The target was the thioredoxin domain of chloroplastic thioredoxin Y from Oryza sativa subsp. japonica.

Target sequence: VQAKKQTFSSFDELLEKSEKPVLVDFYATWCGPCQYMVPILQEVSEKLGDKIQVVKIDTEKYTSIANRYQIEALPTFIIFKNGKPCHRFEGALPANQLIQQIESALE

Starting nanobody, numbered sequentially along the chain: EVQLVESGGGLVQPGRSLTLSCAASGFTVSTYEMGWYRQAPGKQRELVAAIAGKFIYYADSVKGRFTISRDNAKNSIYLQMNSLRPEDTALYYCAARRVGRLGLYWGQGTQVTVSS

Folding the sequences together gives this model.
Amino acid sequence: VQAKKQTFSSFDELLEKSEKPVLVDFYATWCGPCQYMVPILQEVSEKLGDKIQVVKIDTEKYTSIANRYQIEALPTFIIFKNGKPCHRFEGALPANQLIQQIESALE
Amino acid sequence: EVQLVESGGGLVQPGRSLTLSCAASGFTVSTYEMGWYRQAPGKQRELVAAIAGKFIYYADSVKGRFTISRDNAKNSIYLQMNSLRPEDTALYYCAARRVGRLGLYWGQGTQVTVSS
């Protein structure tokens, strides 16, 4: 996970400079469904790490970023390609479904 | 209507204990994620402890001293605060969030003052 205290320019810079699609997990520290996803995101990162970069954004610390993307549910996942959002889904899901969402967005 | 009512605050000497209570109405505490925040004068509100399903969180500054618990029969959560320090002085708020949603409901707060 990238440093949570970095500024907007750090997040925007990460999206612009990434050579791979970026899966962003918008979460909160004490969100049960978000915590369910922790081991699942680890598994997905291990399986798909050559194809995507996983980044986590704490919506309580980075409220302006959360507002920019109109985050209303936790967790919310947005996949960025070439710095632009291309796929969005909400809620906890098992690893196979998360992989399906990611692979669909990579096409 | 969601309501959260905190109680149990007060003035205590350093090293002593207090138990805060938060009574919830308008929802069942087992179906929400619940937490305690605090705000000292001149500082930002900070998360202290939370309970969300099986997940329990404590801020580093209170680990080992504070314990959050839930009593479903009384539809309440509690914060047991041991070994209180002057730095724990703050207005303590109960907060609740529907599972899977971002927005928080807040209580009015209960003051804890730790002073010799």
């Amino acid at each position: 996970v990238q440093a949570k205290k970095q500024t907007f320019s750090s997040f925007d810079e990460l999206l612009e400079k990434s050579e791979k699609p970026v899966l962003v997990d918008f979460y909160a520290t004490w969100c049960g469904p978000c915590q369910y996803m922790v081991p699942i995101l680890q598994e997905v990162s291990e399986k798909l790490g050559d194809k995507i970069q996983v980044v986590k954004i704490d919506t309580e610390k980075y409220t302006s970023i959360a507002n920019r993307y109109q985050i209303e549910a936790l967790p919310t996942f947005i996949i960025f390609k070439n710095g632009k959002p291309c796929h969005r889904f909400e809620g906890a899901l098992p690893a196979n479904q998360l992989i399906q969402q990611i692979e669909s967005a990579l096409e | 209507e969601v309501q959260l009512v905190e109680s149990g605050g007060g003035l205590v000497q350093p090293g002593r204990s207090l138990t805060l209570s938060c009574a919830a109405s308008g929802f069942t505490v087992s179906t929400y994620e619940m937490g305690w925040y605090r705000q000292a004068p001149g500082k930002q509100r900070e998360l202290v402890a939370a309970i969300a399903g099986k997940f329990i969180y404590y801020a580093d500054s209170v680990k080992g001293r504070f314990t959050i618990s839930r009593d479903n029969a009384k539809n309440s959560i509690y914060l047991q605060m041991n070994s209180l320090r002057p730095e724990d002085t703050a207005l303590y708020y109960c907060a609740a969030r529907r599972v899977g949603r971002l927005g928080l409901y807040w209580g009015q707060g209960t003051q804890v003052t730790v002073s010799s």

However plausible they appear, the structures and binding effects described here were computed rather than measured.

## Mutant 1: G35→F

The starting nanobody served as the template, the best design so far and the one on which each mutant was built. Its CDR1 residue G35, which only grazed target W30, was replaced by phenylalanine. The prediction flagged G35→F for a possible large loss of affinity. No reliable binding pose emerged, and the mutation was discarded. An aromatic ring probably needed more room than was available beside the target tryptophan.

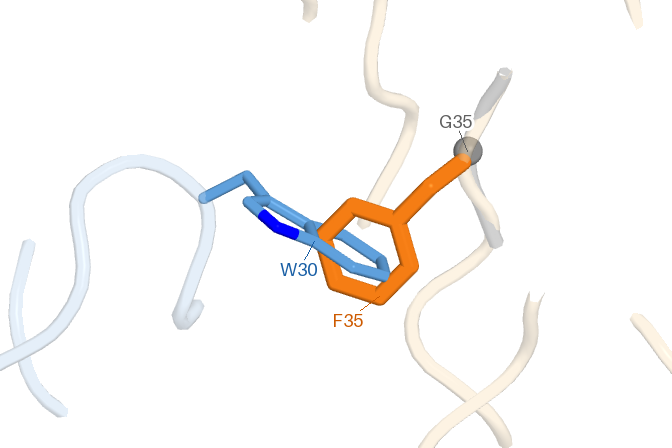
G35→F laid onto the template's pose, with the old residue in gray, the new side chain in orange and target W30 in blue. Each close-up shows one of several predicted models, with close polar atoms joined by dashes; the discussion ignores those that don't recur across predictions.

## Mutant 2: G100→I/R101→E

In CDR3, G100 formed a backbone-to-backbone hydrogen bond with target L74, while R101 lightly brushed target E72, A73 and L74. In terms of predicted binding, the G100→I/R101→E mutant was severely impaired. It could not be placed confidently on the target and was set aside. Branched isoleucine may have disturbed the backbone pairing, or glutamate may have been repelled by target E72, but the two effects were not separated.

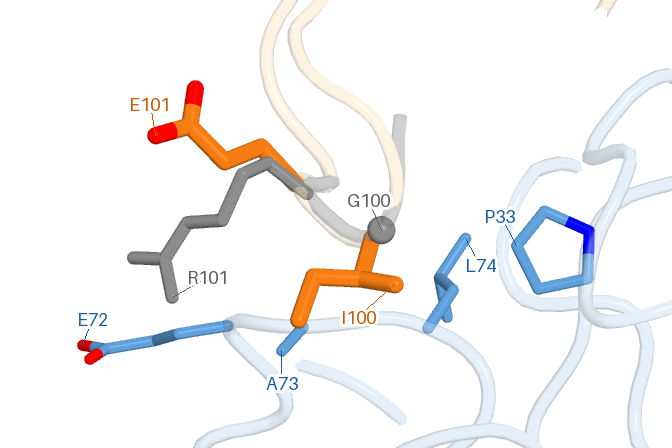
G100→I/R101→E with target P33, E72, A73 and L74.

## Mutant 3: G35→I

Binder G35, in marginal contact with target W30, was changed to isoleucine. Following G35→I, the complex was predicted to be far less stable. Its geometry was uncertain, and glycine was kept. As with phenylalanine, the added hydrophobic surface apparently could not make up for the space it occupied.

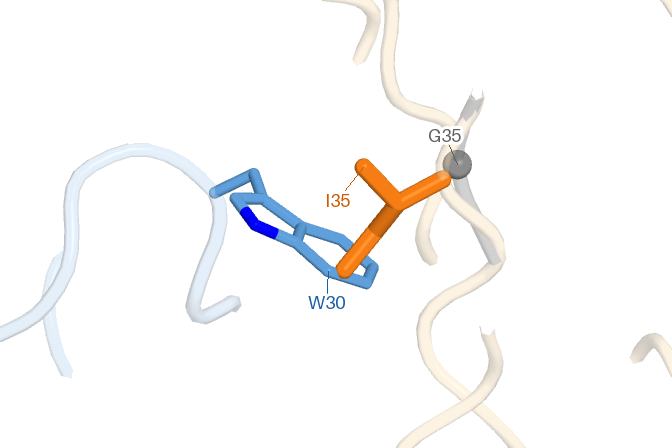
G35→I laid onto the template's pose beside target W30.

## Mutant 4: E33→I

CDR1 residue E33, which lay against target W30 and C31 and hydrogen-bonded to the backbone of target G32, became isoleucine. Introducing E33→I sharply decreased the computed affinity. No dependable pose was found, and the template was unchanged. Isoleucine has no side-chain oxygen to accept a hydrogen bond, so it may have left a backbone amide of the target covered but without a partner.

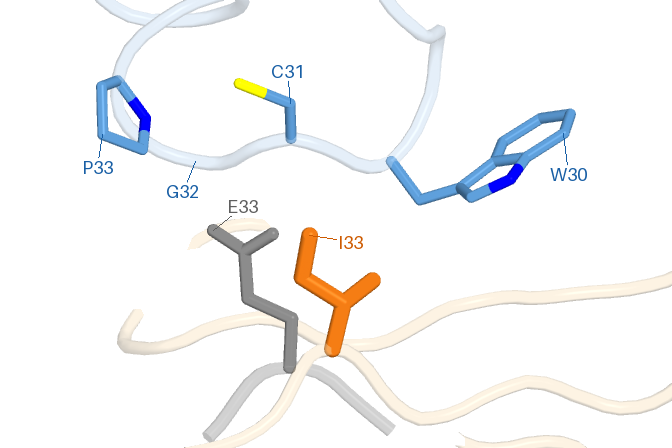
E33→I with target W30, C31, G32 and P33.

## Mutant 5: A50→M/R97→N

A50 in CDR2 rested against target W30. R97 in CDR3 contacted target W30 and L74, hydrogen-bonded to the W30 backbone and formed a salt bridge with target E60. Their joint replacement, A50→M/R97→N, was flagged for a large predicted drop in affinity. The mutant lacked a credible pose and was rejected. Asparagine was probably too short to reproduce the arginine's contacts, and methionine may have crowded the tryptophan, although neither could be blamed individually.

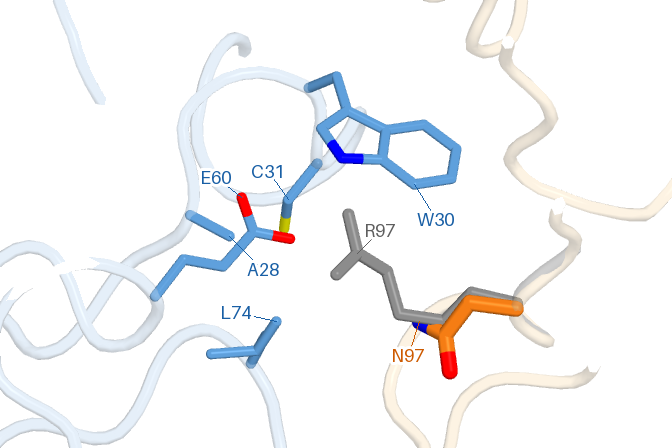
R97→N laid onto the template's pose, with target A28, W30, C31, E60 and L74.

## Mutant 6: R97→H/L104→D

Binder R97, which engaged target W30, E60 and L74, was changed to histidine, and L104, another CDR3 contact of target W30, to aspartate. Modelled binding of the R97→H/L104→D mutant was greatly impaired. No bound arrangement could be assigned with confidence, and neither mutation was kept. Histidine lacks the reach of arginine, and aspartate put a charge where leucine had met the indole ring. Either change could have accounted for the loss.

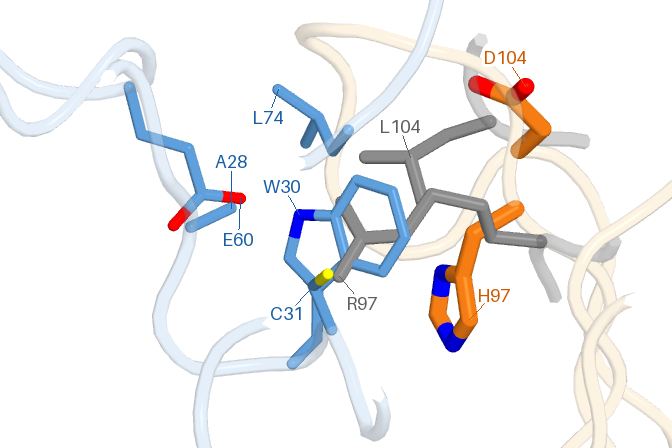
R97→H/L104→D with target A28, W30, C31, E60 and L74.

## Mutant 7: A50→L

Binder A50, which touched target W30, was enlarged to leucine. After A50→L, the modelled complex was much less stable. It had no well-defined pose, and alanine was retained. Because both residues are nonpolar, size was the likely cause, with a methyl group fitting beside the tryptophan where a larger chain did not.

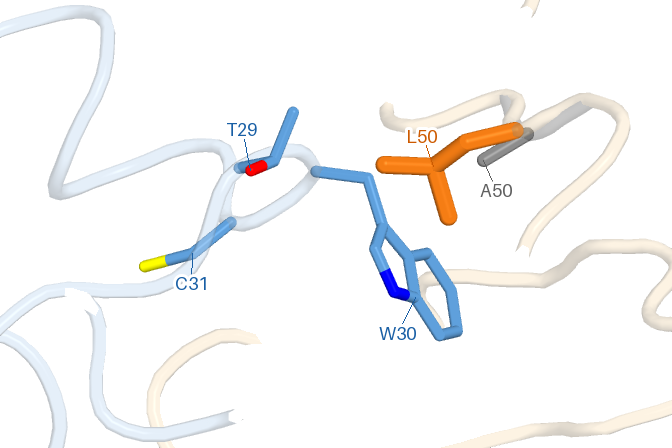
A50→L laid onto the template's pose, with target T29, W30 and C31.

## Mutant 8: A95→S

At the base of CDR3, A95 made only glancing contact with target W30 and was replaced by serine. Introducing A95→S left the predicted affinity about the same. S95 made no persistent contact with the target, which suggested that its small hydroxyl group was accommodated but found no partner there. The template kept A95.

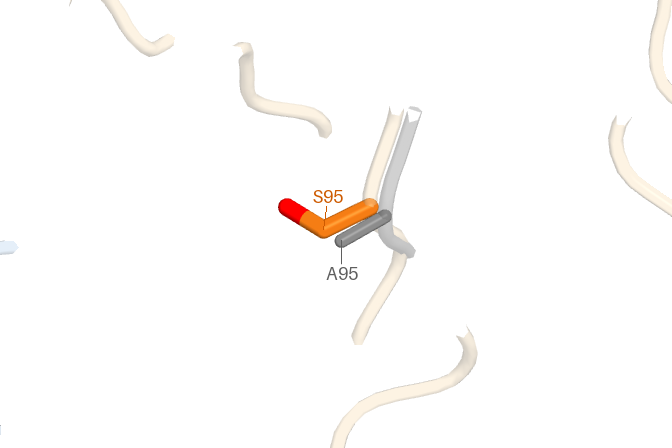
A95→S, with no target residue near enough to be drawn.

## Mutant 9: G35→P

Proline was substituted for binder G35, at the edge of contact with target W30. The calculation flagged G35→P for a possible steep fall in affinity. No trustworthy pose was obtained, and the mutation was dropped. Proline adds bulk and also restricts the backbone. Together with the phenylalanine and isoleucine mutants, this suggested that the site depended on the small size or conformational freedom of glycine.

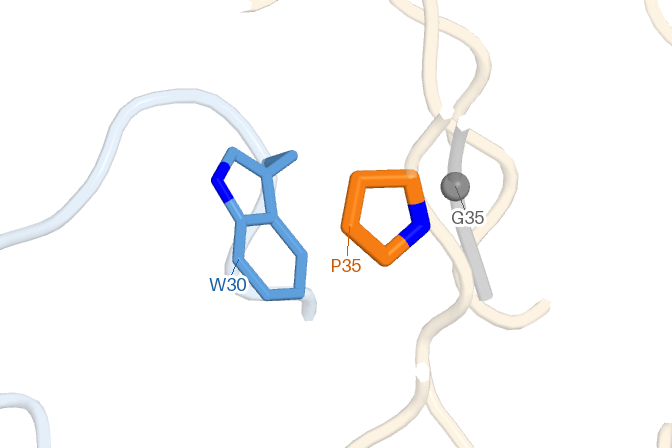
G35→P beside target W30.

## Mutant 10: E33→D

Binder E33, which contacted target W30 and C31 and bonded to the backbone of target G32, was shortened to aspartate. With respect to predicted binding, the E33→D mutant was essentially unchanged. D33 preserved both contacts and the hydrogen bond. Set against the isoleucine result, this implied that the carboxylate mattered more than the length of the chain carrying it. E33 remained in the template.

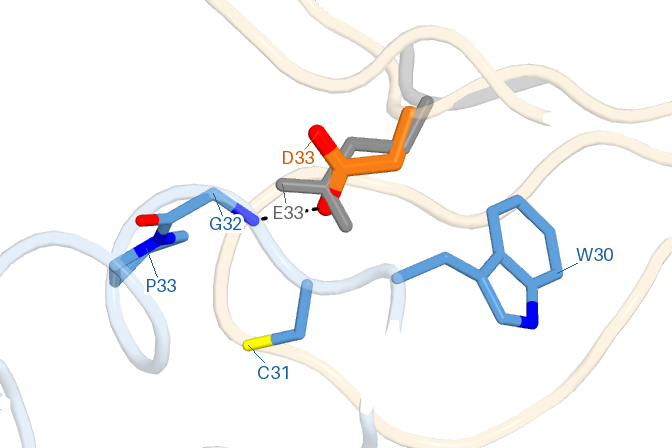
E33→D with target W30, C31, G32 and P33.

## Mutant 11: R97→D

This mutation reversed the charge of binder R97, which touched target W30 and L74 and paired with target E60. Following R97→D, the complex was expected to be far less stable. The mutant had no convincing pose and was discarded. A short, acidic side chain presumably gave up the packing and the hydrogen bond to the target W30 backbone, and may also have repelled target E60.

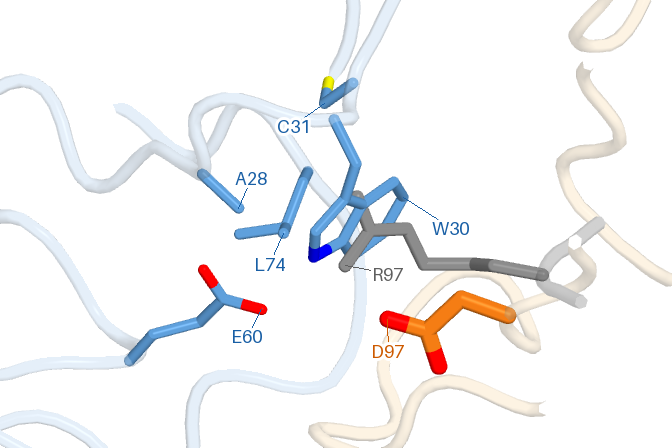
R97→D with target A28, W30, C31, E60 and L74.

## Mutant 12: A50→R

Arginine replaced binder A50, which sat against target W30. Introducing A50→R greatly decreased the predicted affinity. The binding geometry could not be established, and the template stood. Although target E60 lay nearby, any attraction was apparently outweighed by crowding, an interpretation that also fitted the mutants carrying leucine or methionine here.

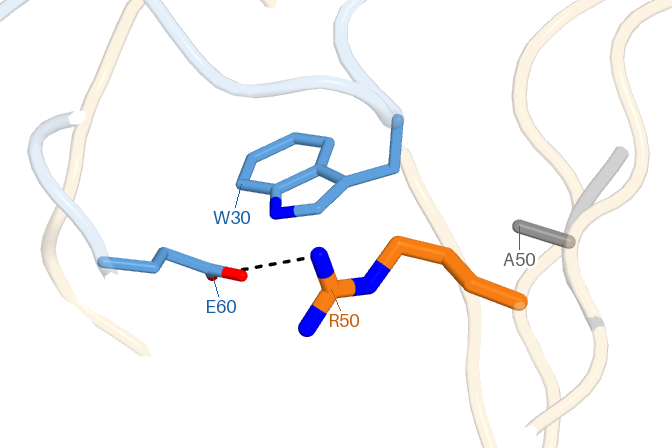
A50→R with target W30 and E60.

## Mutant 13: L102→Y

CDR3 residue L102, which lay against target E72 and L74 and shared a backbone hydrogen bond with that glutamate, became tyrosine. The prediction flagged L102→Y for a possible gain in affinity, and this mutant became the template.

Y102 kept the existing interactions and additionally reached target T59 and I71, while the neighbouring binder R101 gained a hydrogen bond to the backbone of target E72. The larger ring probably covered surface that leucine had left exposed, without disturbing the backbone pairing that held the loop.

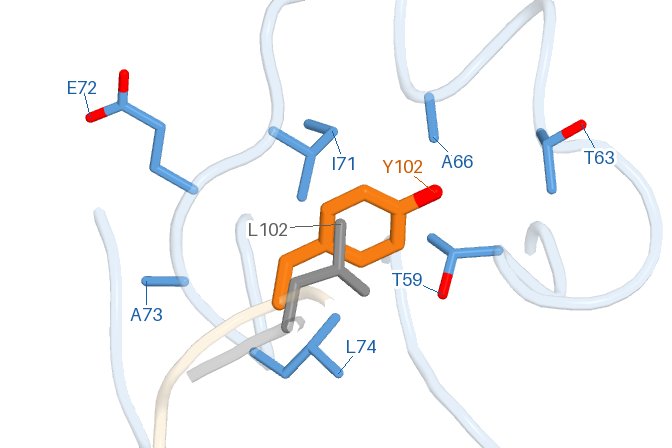
L102→Y with target T59, T63, A66, I71, E72, A73 and L74.

## Mutant 14: R101→I

In the new template, binder R101 touched target E72 and hydrogen-bonded to its backbone. Predicted binding of the R101→I mutant was about the same as that of the template. I101 only skimmed target E72, A73 and L74, while binder Y57 picked up a contact with target T29. The arginine's interactions therefore seemed either to contribute little or to be offset elsewhere. The mutation was not carried forward.

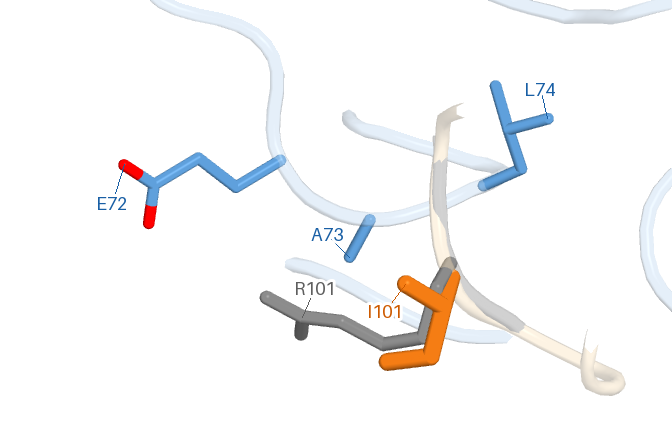
R101→I with target E72, A73 and L74.

## Mutant 15: Y32→W/A52→F

Binder Y32 in CDR1, which had no lasting target contact, became tryptophan, and A52 in CDR2, which just reached target W30 and G32, became phenylalanine. Following Y32→W/A52→F, the complex was predicted to be more stable, and both mutations entered the template.

F52 lay against target W30, C31 and G32, and binder A95 now made a firmer contact with target W30. Binder W32 still did not steadily engage the target. The contacts pointed to the phenyl ring filling spare space beside the target tryptophan, but neither mutation was tested alone, so the gain could be assigned only to the pair.

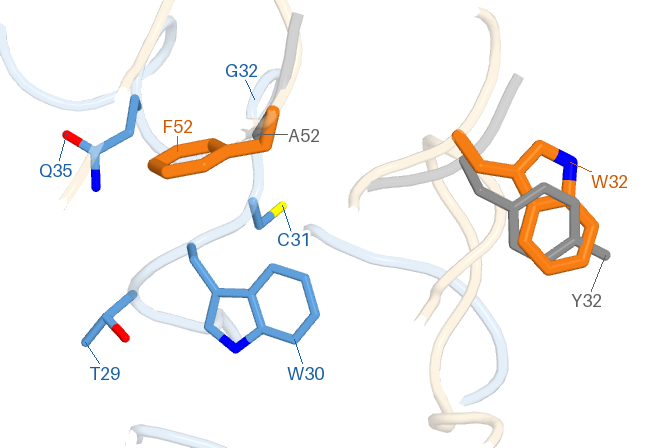
Y32→W/A52→F with target T29, W30, C31, G32 and Q35.

## Mutant 16: F55→R

CDR2 residue F55, which by this stage contacted target G32 and Q35, was replaced by arginine. Introducing F55→R increased the predicted affinity, and the mutant became the template.

R55 rested against target Q35, and binder Y102 gained a contact with target A73. A flexible, polar side chain may have suited the glutamine better than a phenyl ring did. No new hydrogen bond or salt bridge appeared, however, and the contacts did not fully explain the gain.

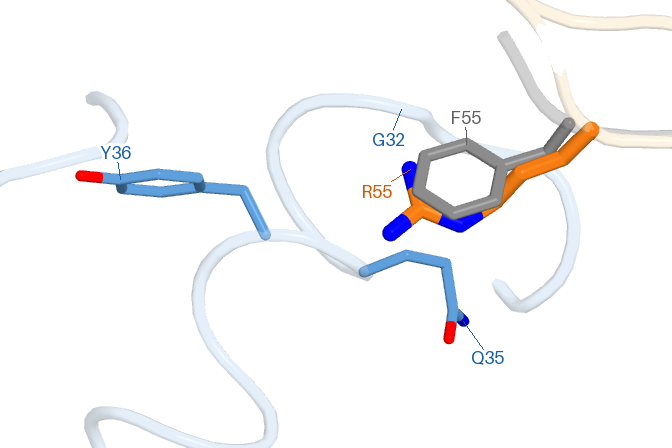
F55→R with target G32, Q35 and Y36.

## Mutant 17: F52→D/R55→F

Binder F52, which covered target W30, C31 and G32, became aspartate, while R55, in contact with target Q35, reverted to phenylalanine. F52→D/R55→F was flagged for a large predicted loss of affinity and was rejected.

D52 scarcely reached target W30 and G32, and F55 lay against target W30. Binder R97 regained its salt bridge with target E60, which was absent from the template, but this evidently did not compensate. Exchanging aromatic packing for a charge was a likely cause, although the mutant also undid the favourable arginine at position 55, and the two effects could not be apportioned.

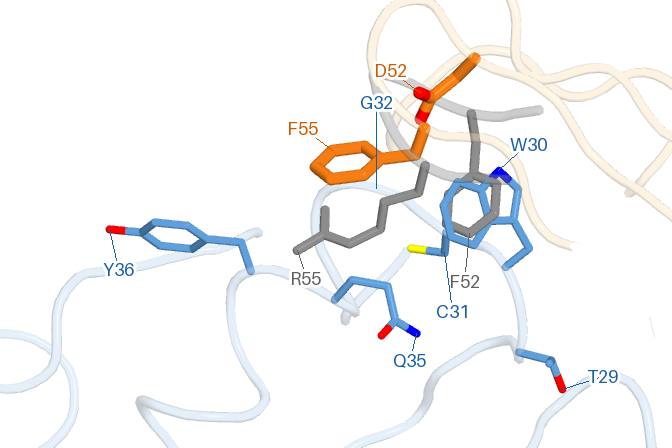
F52→D/R55→F with target T29, W30, C31, G32, Q35 and Y36.

## The resulting design and the target's preferences

The best design was mutant 16, which carried Y32→W/A52→F/F55→R/L102→Y and was predicted to bind far better than the starting nanobody, with a confidently modelled interface.

Final sequence: EVQLVESGGGLVQPGRSLTLSCAASGFTVSTWEMGWYRQAPGKQRELVAAIFGKRIYYADSVKGRFTISRDNAKNSIYLQMNSLRPEDTALYYCAARRVGRYGLYWGQGTQVTVSS

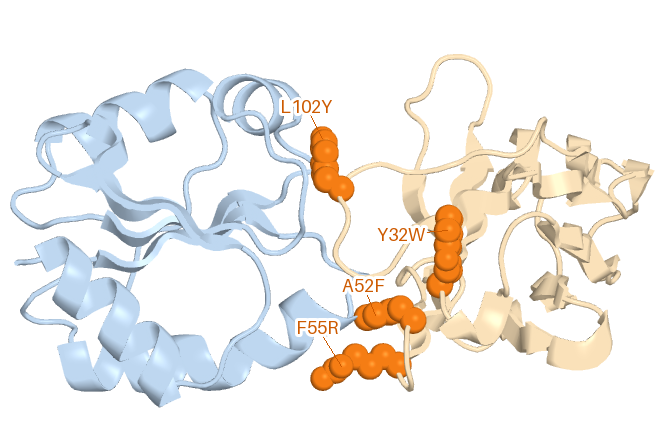
The final complex, with the target in pale blue, the binder in pale orange and the side chains that differ from the start as orange spheres.

The predictions favoured a binder that closely enclosed target W30. Binder L47, A50, F52, A95 and L104 supplied nonpolar surface around it, and framework Y37 hydrogen-bonded to target W30 and E60. Two further binder positions engaged the target backbone there: position 33, where either glutamate or aspartate served, and position 97, where arginine was preferred. The value of R97 probably lay in its packing and hydrogen bond, since the best design lacked the salt bridge.

A second patch involved CDR3, where the backbones of G100 and Y102 paired with target L74 and E72, and V99 touched target P33. The predictions favoured tyrosine at binder position 102, extending towards target T59 and I71. In CDR2 they favoured arginine over phenylalanine at 55, and phenylalanine at 52, though this was introduced only together with binder W32. Serine at 95 and isoleucine at 101 were tolerated without benefit.

The predictions disfavoured bulky residues or proline at binder position 35, long side chains at 50, isoleucine in place of the carboxylate at 33, and shorter replacements for R97. Aspartate at 52 or 104 and the G100→I/R101→E pair also fared poorly, although only double mutants tested them. Overall, added bulk appeared to help where it could spread over uncovered target surface, and to harm where the fit around target W30 was already tight.